# Mutating a minibinder against a cyclophilin TM1367-like protein

The target was a bacterial cyclophilin TM1367-like domain-containing protein.

Target sequence: MTHRIRITAGEIGLSAALNQTDTAQALLAALPLEAPANRWGAEIYFSIPVEREGAPDARAEMEVGELGYWPPGRAFCIFFGPTPASHGDEPRAASPVNPVGRVLDDPTRLEEVPDGAIVRIELAE

Starting binder sequence: RSREERKREYEALRELRKVWMKELEEELASGKPSAKTIKELLQSMKFVDFMINALEEQIEKLSQ

A model of the two together, with the target as the first chain:
């Protein structure tokens, strides 16, 4: 069973779903979360109070709209386009991230979110 | 995760930071610097500093 969450970033609101991984469950247990956004190309990231090691399915190449947990920074990540690590147009993290879910709305709306905008993550149901 | 693994990651990030700092310096010194390239390098510098700070905290906790 997936859990629906709401991501609010500045004026932008998006629906998303967490997957069923152990990392996603730890994230779910930590909601709600609020932090200023950090931008890295078409990625938003910020620290969260979740400590997990790299998962067996961790990967650096992500999909547009994917949500990740990045163990070195204990960071929640939203990928919505290329980053400075990308080899082309693909979203790419600096090192493997645990996939934890995906945005259900158009993730490219996040292009408008400036560095420092407040991001809130909360359970939608 | 061992303290030694986190220390290795920390050192690798410090080397990466040096690489991006050098690229930024070269771009700023070029005859035709790109605002887009400078912005991306600054974001990358902020990103690597975020990673370094997080690892410093983890390493400090493990030295307790």
């Amino acid at each position: 069973m997936t859990h629906r969450i709401r991501i609010t970033a500045g004026e932008i609101g998006l629906s998303a779903a967490l997957n069923q991984t152990d990392t996603a469950q730890a994230l779910l247990a930590a909601l709600p979360l609020e932090a200023p956004a950090n931008r890295w190309g078409a990625e938003i990231y910020f620290s969260i109070p979740v400590e997990r090691e790299g998962a067996p399915d961790a990967r650096a190449e992500m999909e547009v709209g994917e949500l990740g947990y990045w163990p070195p920074g204990r960071a929640f990540c939203i990928f919505f386009g290329p980053t400075p690590a990308s080899h082309g147009d693909e979203p790419r993290a600096a090192s493997p991230v645990n996939p934890v879910g995906r945005v259900l709305d158009d993730p490219t709306r996040l292009e408008e979110v400036p560095d420092g905008a407040i991001v809130r993550i909360e359970l939608a149901e | 995760r061992s303290r030694e693994e986190r220390k290795r990651e920390y050192e690798a990030l410090r080397e990466l930071r040096k690489v991006w700092m050098k690229e930024l310096e070269e771009e700023l010194a070029s005859g035709k610097p790109s605002a887009k390239t400078i912005k991306e390098l600054l974001q990358s510098m902020k990103f690597v500093d975020f990673m370094i700070n997080a690892l410093e905290e983890q390493i400090e906790k493990l030295s307790q």

All structures and binding outcomes described here were predicted by computation, and none was measured.

## Mutant 1: Phe47Lys

In the presence of Phe47Lys, predicted binding to the target appeared greatly enhanced. On the binder's second helix, Phe47 had rested against the target's Trp40, Tyr45 and Ala94. Lysine kept both aromatic contacts and added a salt bridge to target Glu43. Its hydrocarbon stem probably did much of the ring's packing while its charged tip paired with the acid. Elsewhere, binder Arg6 lost its salt bridge to target Glu53, and binder Gln58 its hydrogen bond to the backbone of target Pro72. The mutation was carried forward.

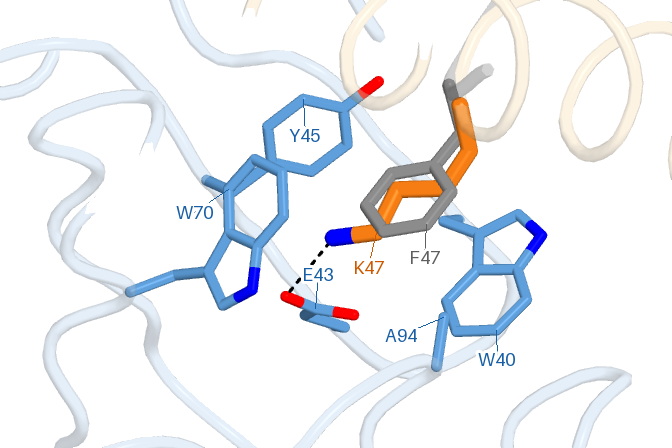
Phe47Lys, with the old side chain in gray, the new one in orange, and target Trp40, Glu43, Tyr45, Trp70 and Ala94 in blue. In every panel, a dashed line is a polar contact in that particular model; the text goes by what most predictions agree on, which may be fewer bonds.

## Mutant 2: Ser44Glu, Lys46Glu, Met51Ile

With Ser44Glu, Lys46Glu and Met51Ile, the binder was predicted to bind much less avidly than the best design so far. Binder Ser44 had hydrogen-bonded to target Trp40, Lys46 had engaged target Asn38 and Asp115, and Met51 had lain against target Trp70, Ala94 and Ser95. The mutant could not be placed reliably and was dropped. Reversing the charge beside Asp115 was one plausible cause.

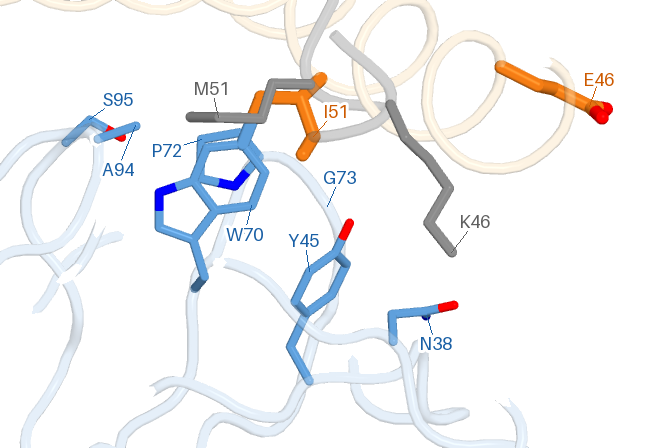
Met51Ile and Lys46Glu, with target residues including Asn38, Tyr45, Trp70 and Ala94.

## Mutant 3: Gln43Trp, Lys47Ile

Swapped into the best design so far, Gln43Trp and Lys47Ile severely impaired modelled binding. Binder Gln43 had packed against target Arg39 and Trp40 and hydrogen-bonded to the backbone of target Gly41. Tryptophan may have been too bulky there, and isoleucine could not pair with target Glu43. No dependable complex emerged to check either idea.

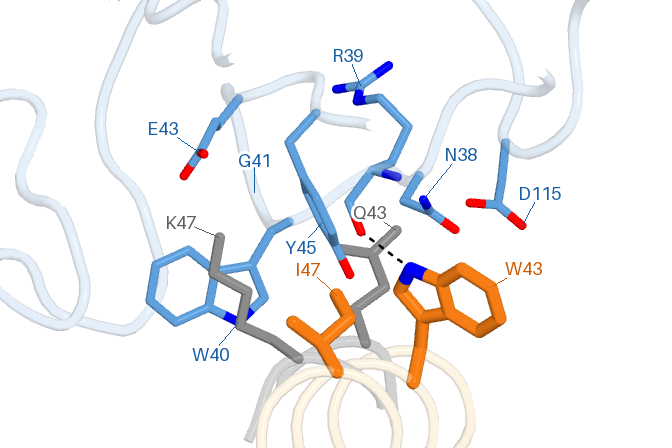
Lys47Ile and Gln43Trp, with target residues including Arg39, Trp40, Gly41 and Glu43.

## Mutant 4: Gln43Val, Lys47Glu, Gln58Ile

It seemed that Gln43Val, Lys47Glu and Gln58Ile left predicted affinity far lower. The binder's placement became uncertain. Valine's side chain could not reproduce the hydrogen bond to target Gly41, and glutamate may have repelled target Glu43. Binder Gln58, which had touched target Pro72, changed too, so no single cause could be assigned.

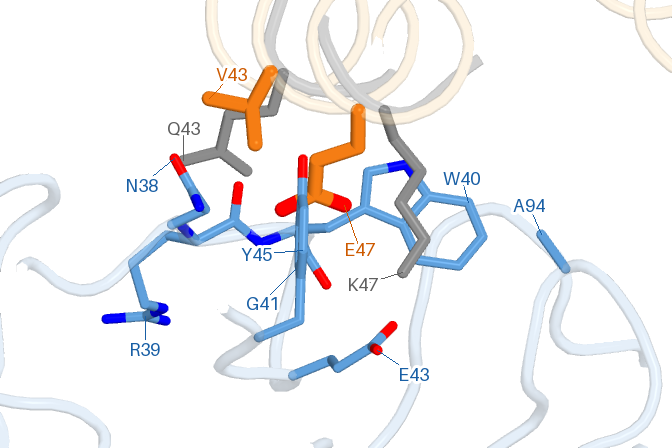
Lys47Glu and Gln43Val, with the mutant laid onto the earlier design's pose beside target Arg39, Trp40, Gly41 and Glu43.

## Mutant 5: Thr37Arg, Lys47Tyr, Ala54Ile

Thr37Arg, Lys47Tyr and Ala54Ile, applied to the second helix, yielded a much looser binder in the predictions. Binder Thr37 had made no lasting contact, while Ala54 had sat against target Trp70 and Pro72. Crowding by isoleucine or loss of the Lys47 salt bridge could have been responsible, but the mutant gave no trustworthy bound structure.

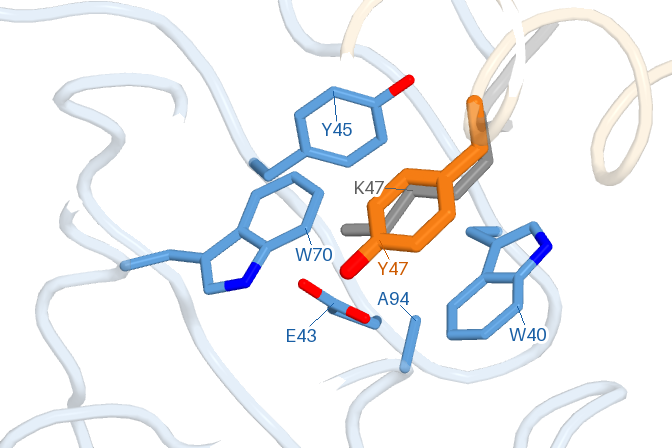
Lys47Tyr, with target Trp40, Glu43, Tyr45, Trp70 and Ala94.

## Mutant 6: Arg6His, Ser44Tyr, Lys47Arg

In the presence of Arg6His, Ser44Tyr and Lys47Arg, computed binding appeared sharply diminished. No clear binding mode remained. Binder Arg6 had lacked a stable partner, whereas Ser44 and Lys47 had both met target Trp40. Tyrosine may have overfilled the serine's space, or arginine's broad tip may have fitted poorly. Keeping a positive charge at position 47 was not enough in this combination.

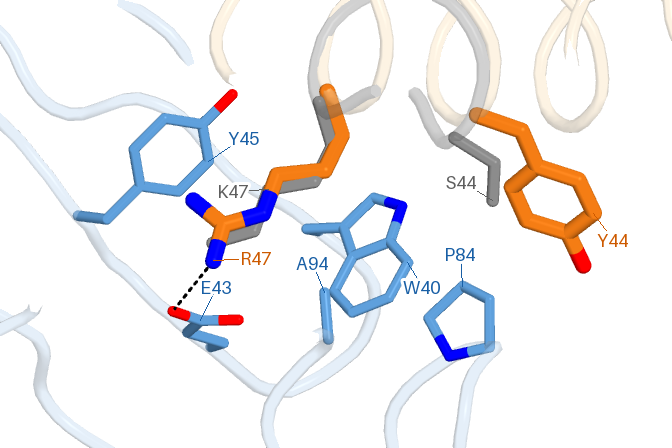
Lys47Arg and Ser44Tyr, with target Trp40, Glu43, Tyr45, Pro84 and Ala94.

## Mutant 7: Gln58Ser

With Gln58Ser, the binder was expected to bind about as before. Near the end of the binder's second helix, the shorter serine gave up glutamine's contact with target Pro72, suggesting that this contact contributed little. The mutation was not kept.

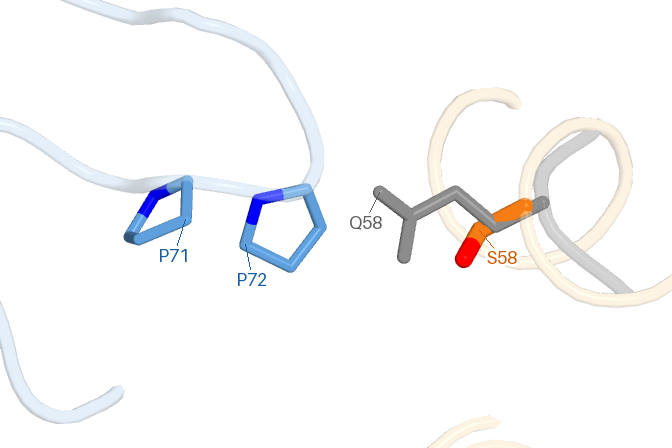
Gln58Ser, with target Pro71 and Pro72.

## Mutant 8: Arg6Trp, Leu55Pro, Gln58Asn

Introduced into the best design so far, Arg6Trp, Leu55Pro and Gln58Asn greatly impaired predicted binding. Binder Leu55 and Gln58 had both leaned on target Pro72, and the mutant found no convincing position. Proline lacks the backbone amide hydrogen that a helix needs, making Leu55Pro the likeliest cause, although it was not tested alone.

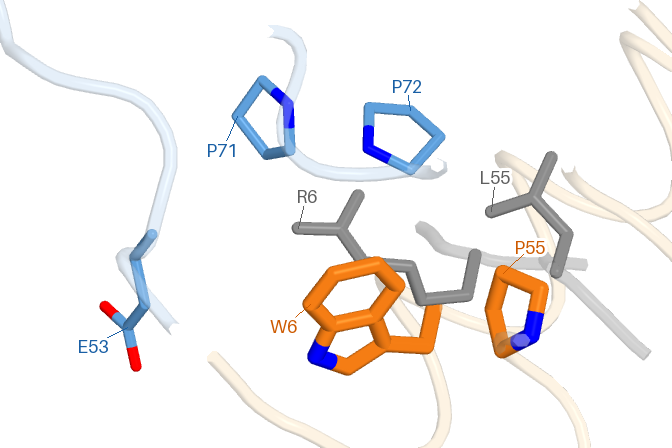
Arg6Trp and Leu55Pro, with target Glu53, Pro71 and Pro72.

## Mutant 9: Arg1Met, Ala12Glu

It seemed that Arg1Met and Ala12Glu left computed affinity higher. At the binder's N-terminus, Arg1 had grazed target Gly54, and methionine only brushed target Glu53. Position 12, on the first helix, had no persistent contact before or after. The contacts did not explain the gain. Both mutations were carried forward.

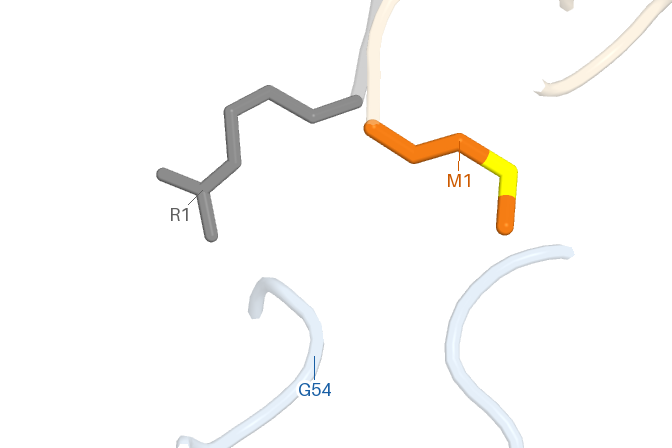
Arg1Met, with target Gly54.

## Mutant 10: Glu9Tyr, Trp20Gln, Lys46Met

Glu9Tyr, Trp20Gln and Lys46Met, applied together, yielded a binder predicted to be tighter. Binder Glu9 had hydrogen-bonded to target Ser95, whereas tyrosine spread across target Ala60, Ser95 and Pro96. Binder Gln20 gave up tryptophan's packing on target Trp40 and just reached target Pro84, while Met46 lost lysine's links to target Asn38 and Asp115.

The binder shifted. Its Met1, Leu13 and Leu16 settled against target Pro96, Ala94 and Pro84, respectively, and its Gln43 left target Arg39, Trp40 and Gly41. New nonpolar packing along the first helix may have outweighed the losses. All three mutations were kept.

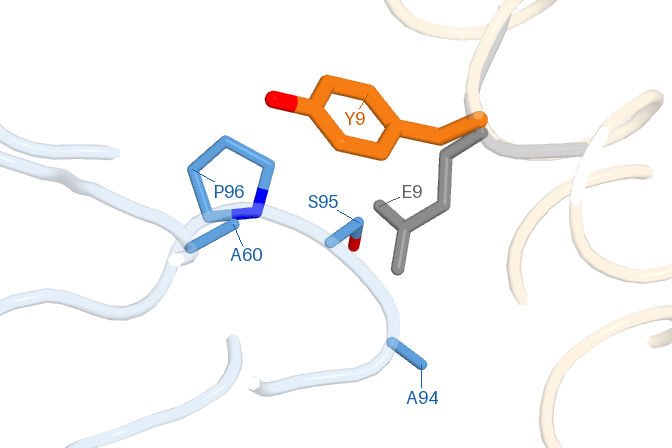
Glu9Tyr, with the old binder laid onto the new pose beside target Ala60, Ala94, Ser95 and Pro96.

## Mutant 11: Leu13Glu, Glu23Val

In the presence of Leu13Glu and Glu23Val, modelled binding appeared greatly diminished. Binder Leu13 had packed against target Ala94, but glutamate hydrogen-bonded to target Ser47, with the binder docked differently. Binder position 23 had no regular partner in either form. Putting a charge into a nonpolar contact was therefore the more probable cause.

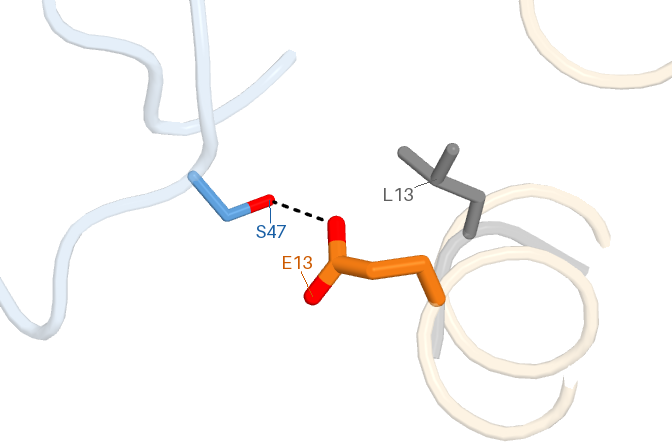
Leu13Glu, with the old binder laid onto the new pose beside target Ser47.

## Mutant 12: Lys47Tyr

With Lys47Tyr alone, the binder was predicted to bind far less avidly. In the best design so far, Lys47 lay against target Asn38, Trp40 and Tyr45, and its salt bridge now went to target Asp115. Tyrosine retained only the aromatic contacts. Binder Tyr9, Leu16 and Phe50 also lost their packing on target Ala60, Pro84 and Tyr45, respectively. As with the original phenylalanine, a ring seemed a poor substitute for a slender chain that could also pair with an acid.

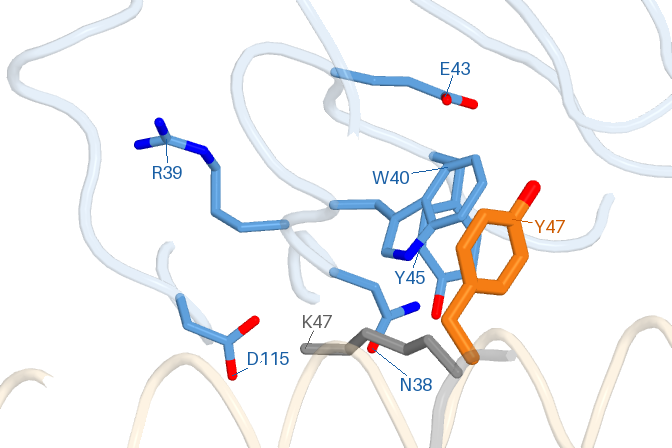
Lys47Tyr, with target residues including Asn38, Trp40, Tyr45 and Asp115.

## Mutant 13: Gln20Phe, Gln43Met, Ala54Lys

Swapped into the best design so far, Gln20Phe, Gln43Met and Ala54Lys strongly impaired computed binding. Binder Phe20 gained packing on target Trp40 and Pro84, Met43 lost a faint contact with target Asp115, and Lys54 stayed against target Trp70 and Pro72. The binder moved, its Tyr9 leaving target Ala60 and Ser95 as its Leu13 and Leu16 picked up target Ser95 and Ala94. A long, charged chain in alanine's place may have forced the shift, though the mutations were not separated.

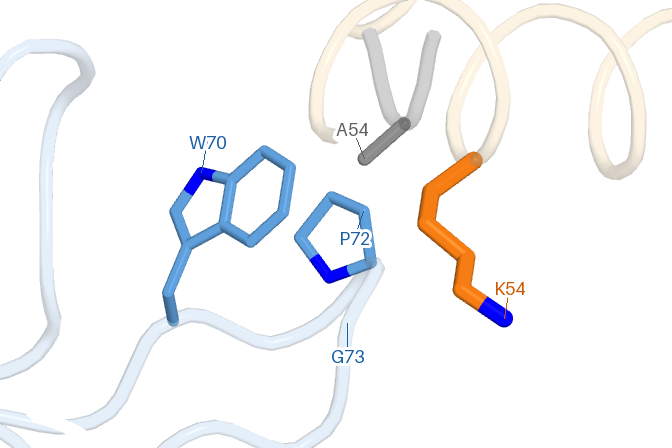
Ala54Lys, with target Trp70, Pro72 and Gly73.

## Mutant 14: Tyr9Phe, Ser44Asp, Gln58Asn

It seemed that Tyr9Phe, Ser44Asp and Gln58Asn left predicted affinity lower. Binder Phe9 kept tyrosine's contacts, and Asn58 lost the contact with target Pro72 that had earlier looked dispensable. Binder Asp44 lost serine's hydrogen bond and only skimmed target Arg39, Trp40 and Pro84. That made Ser44Asp the leading, though unproven, explanation.

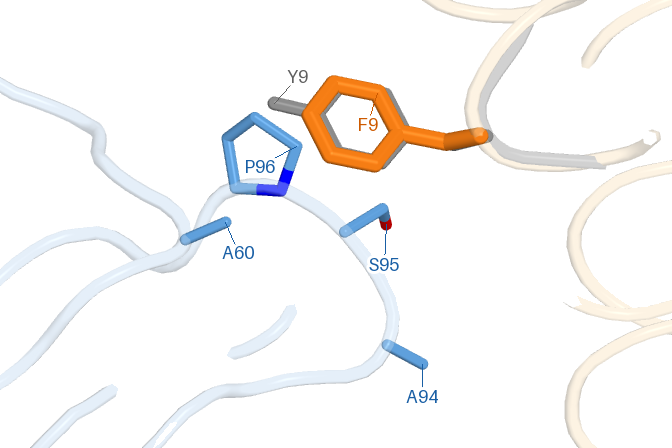
Tyr9Phe, with target Ala60, Ala94, Ser95 and Pro96.

## Mutant 15: Lys47Met, Gln58Phe

Lys47Met and Gln58Phe, applied to the best design so far, yielded a much looser modelled binder. Methionine preserved the packing on target Asn38, Trp40 and Tyr45 but not the salt bridge to target Asp115. Binder Phe58 lay against target Pro71 and Pro72. Since the packing survived, the result pointed to lysine's charge, although harm from Phe58 could not be excluded.

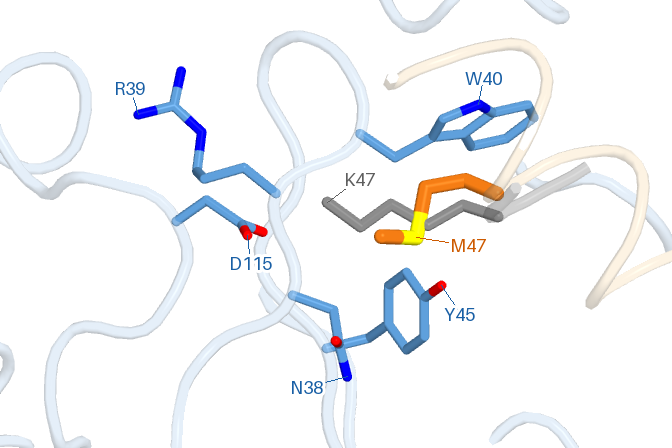
Lys47Met, with target Asn38, Arg39, Trp40, Tyr45 and Asp115.

## Mutant 16: Met1Arg, Leu13Phe, Leu16Phe

In the presence of Met1Arg, Leu13Phe and Leu16Phe, predicted binding appeared much diminished. The replaced binder residues had covered target Pro96, Ala94 and Pro84, respectively. A charge and larger rings may have fitted these small nonpolar loop residues badly, but the mutant's position was too uncertain to tell.

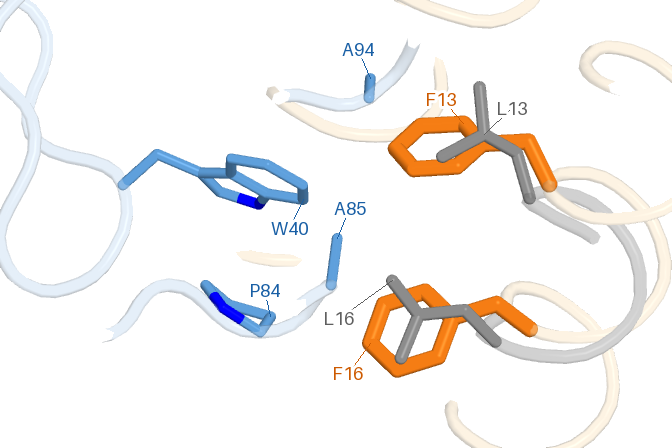
Leu13Phe and Leu16Phe, with target Trp40, Pro84, Ala85 and Ala94.

## Mutant 17: Arg17Leu, Glu26Arg, Met46Lys

With Arg17Leu, Glu26Arg and Met46Lys, the binder was expected to bind more avidly. Positions 17 and 26, on its first helix, made no sustained contact before or after. The restored Lys46 again packed against and hydrogen-bonded to target Asn38, and formed a salt bridge with target Asp115.

The binder shifted again. Its Arg6 paired with target Glu53, Tyr10 met target Pro72 and Gln43 returned to target Arg39, while its Met1 left target Pro96 and Tyr9 left target Ala60 and Ser95. Lys46 offered the most direct explanation, but it was not isolated, and mutant 10 had improved while losing it. All three mutations were kept.

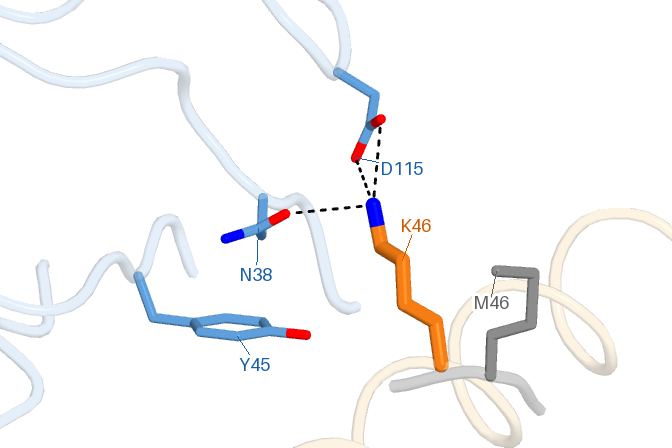
Met46Lys, with target Asn38, Tyr45 and Asp115.

## The resulting design

Mutant 17 was the best design overall, with a confidently modelled interface and far better predicted binding than the start. It carried Arg1Met, Glu9Tyr, Ala12Glu, Arg17Leu, Trp20Gln, Glu26Arg and Phe47Lys.

Final binder sequence: MSREERKRYYEELRELLKVQMKELERELASGKPSAKTIKELLQSMKKVDFMINALEEQIEKLSQ

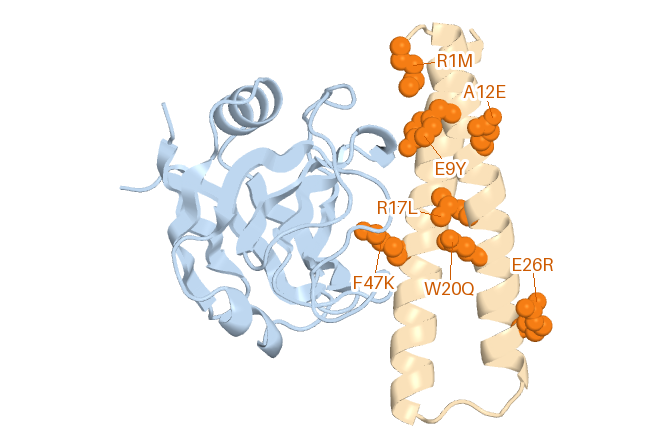
The whole final complex, with the target in pale blue, the binder in pale orange and side chains that differ from the start as orange spheres.

## What this target wants from a binder

The predictions favored an interface carried by the binder's second helix. The clearest preference was lysine at position 47, lying along target Trp40 and Tyr45 and pairing with target Glu43 or Asp115. On less direct evidence, they favored polar binder residues nearby: Gln43 for the backbone of target Gly41, a small Ser44 for target Trp40, and Lys46 for target Asn38 and Asp115.

Further along, the favored face was nonpolar, with binder Phe50, Met51, a small Ala54 and Leu55 covering the target patch around Tyr45, Trp70 and Pro72, joined by Tyr10 from the first helix. Binder Arg6 and Lys61 added salt bridges to target Glu53 and Glu51, respectively. Binder position 58 tolerated serine.

The predictions disfavored every mutant that replaced Lys47. Other binder changes to avoid, each seen only in combination, were acidic or bulky residues at 44, an acid at 46, hydrophobic residues at 43, larger side chains at 54, proline within the second helix, and a charge at 13 or rings at 13 and 16.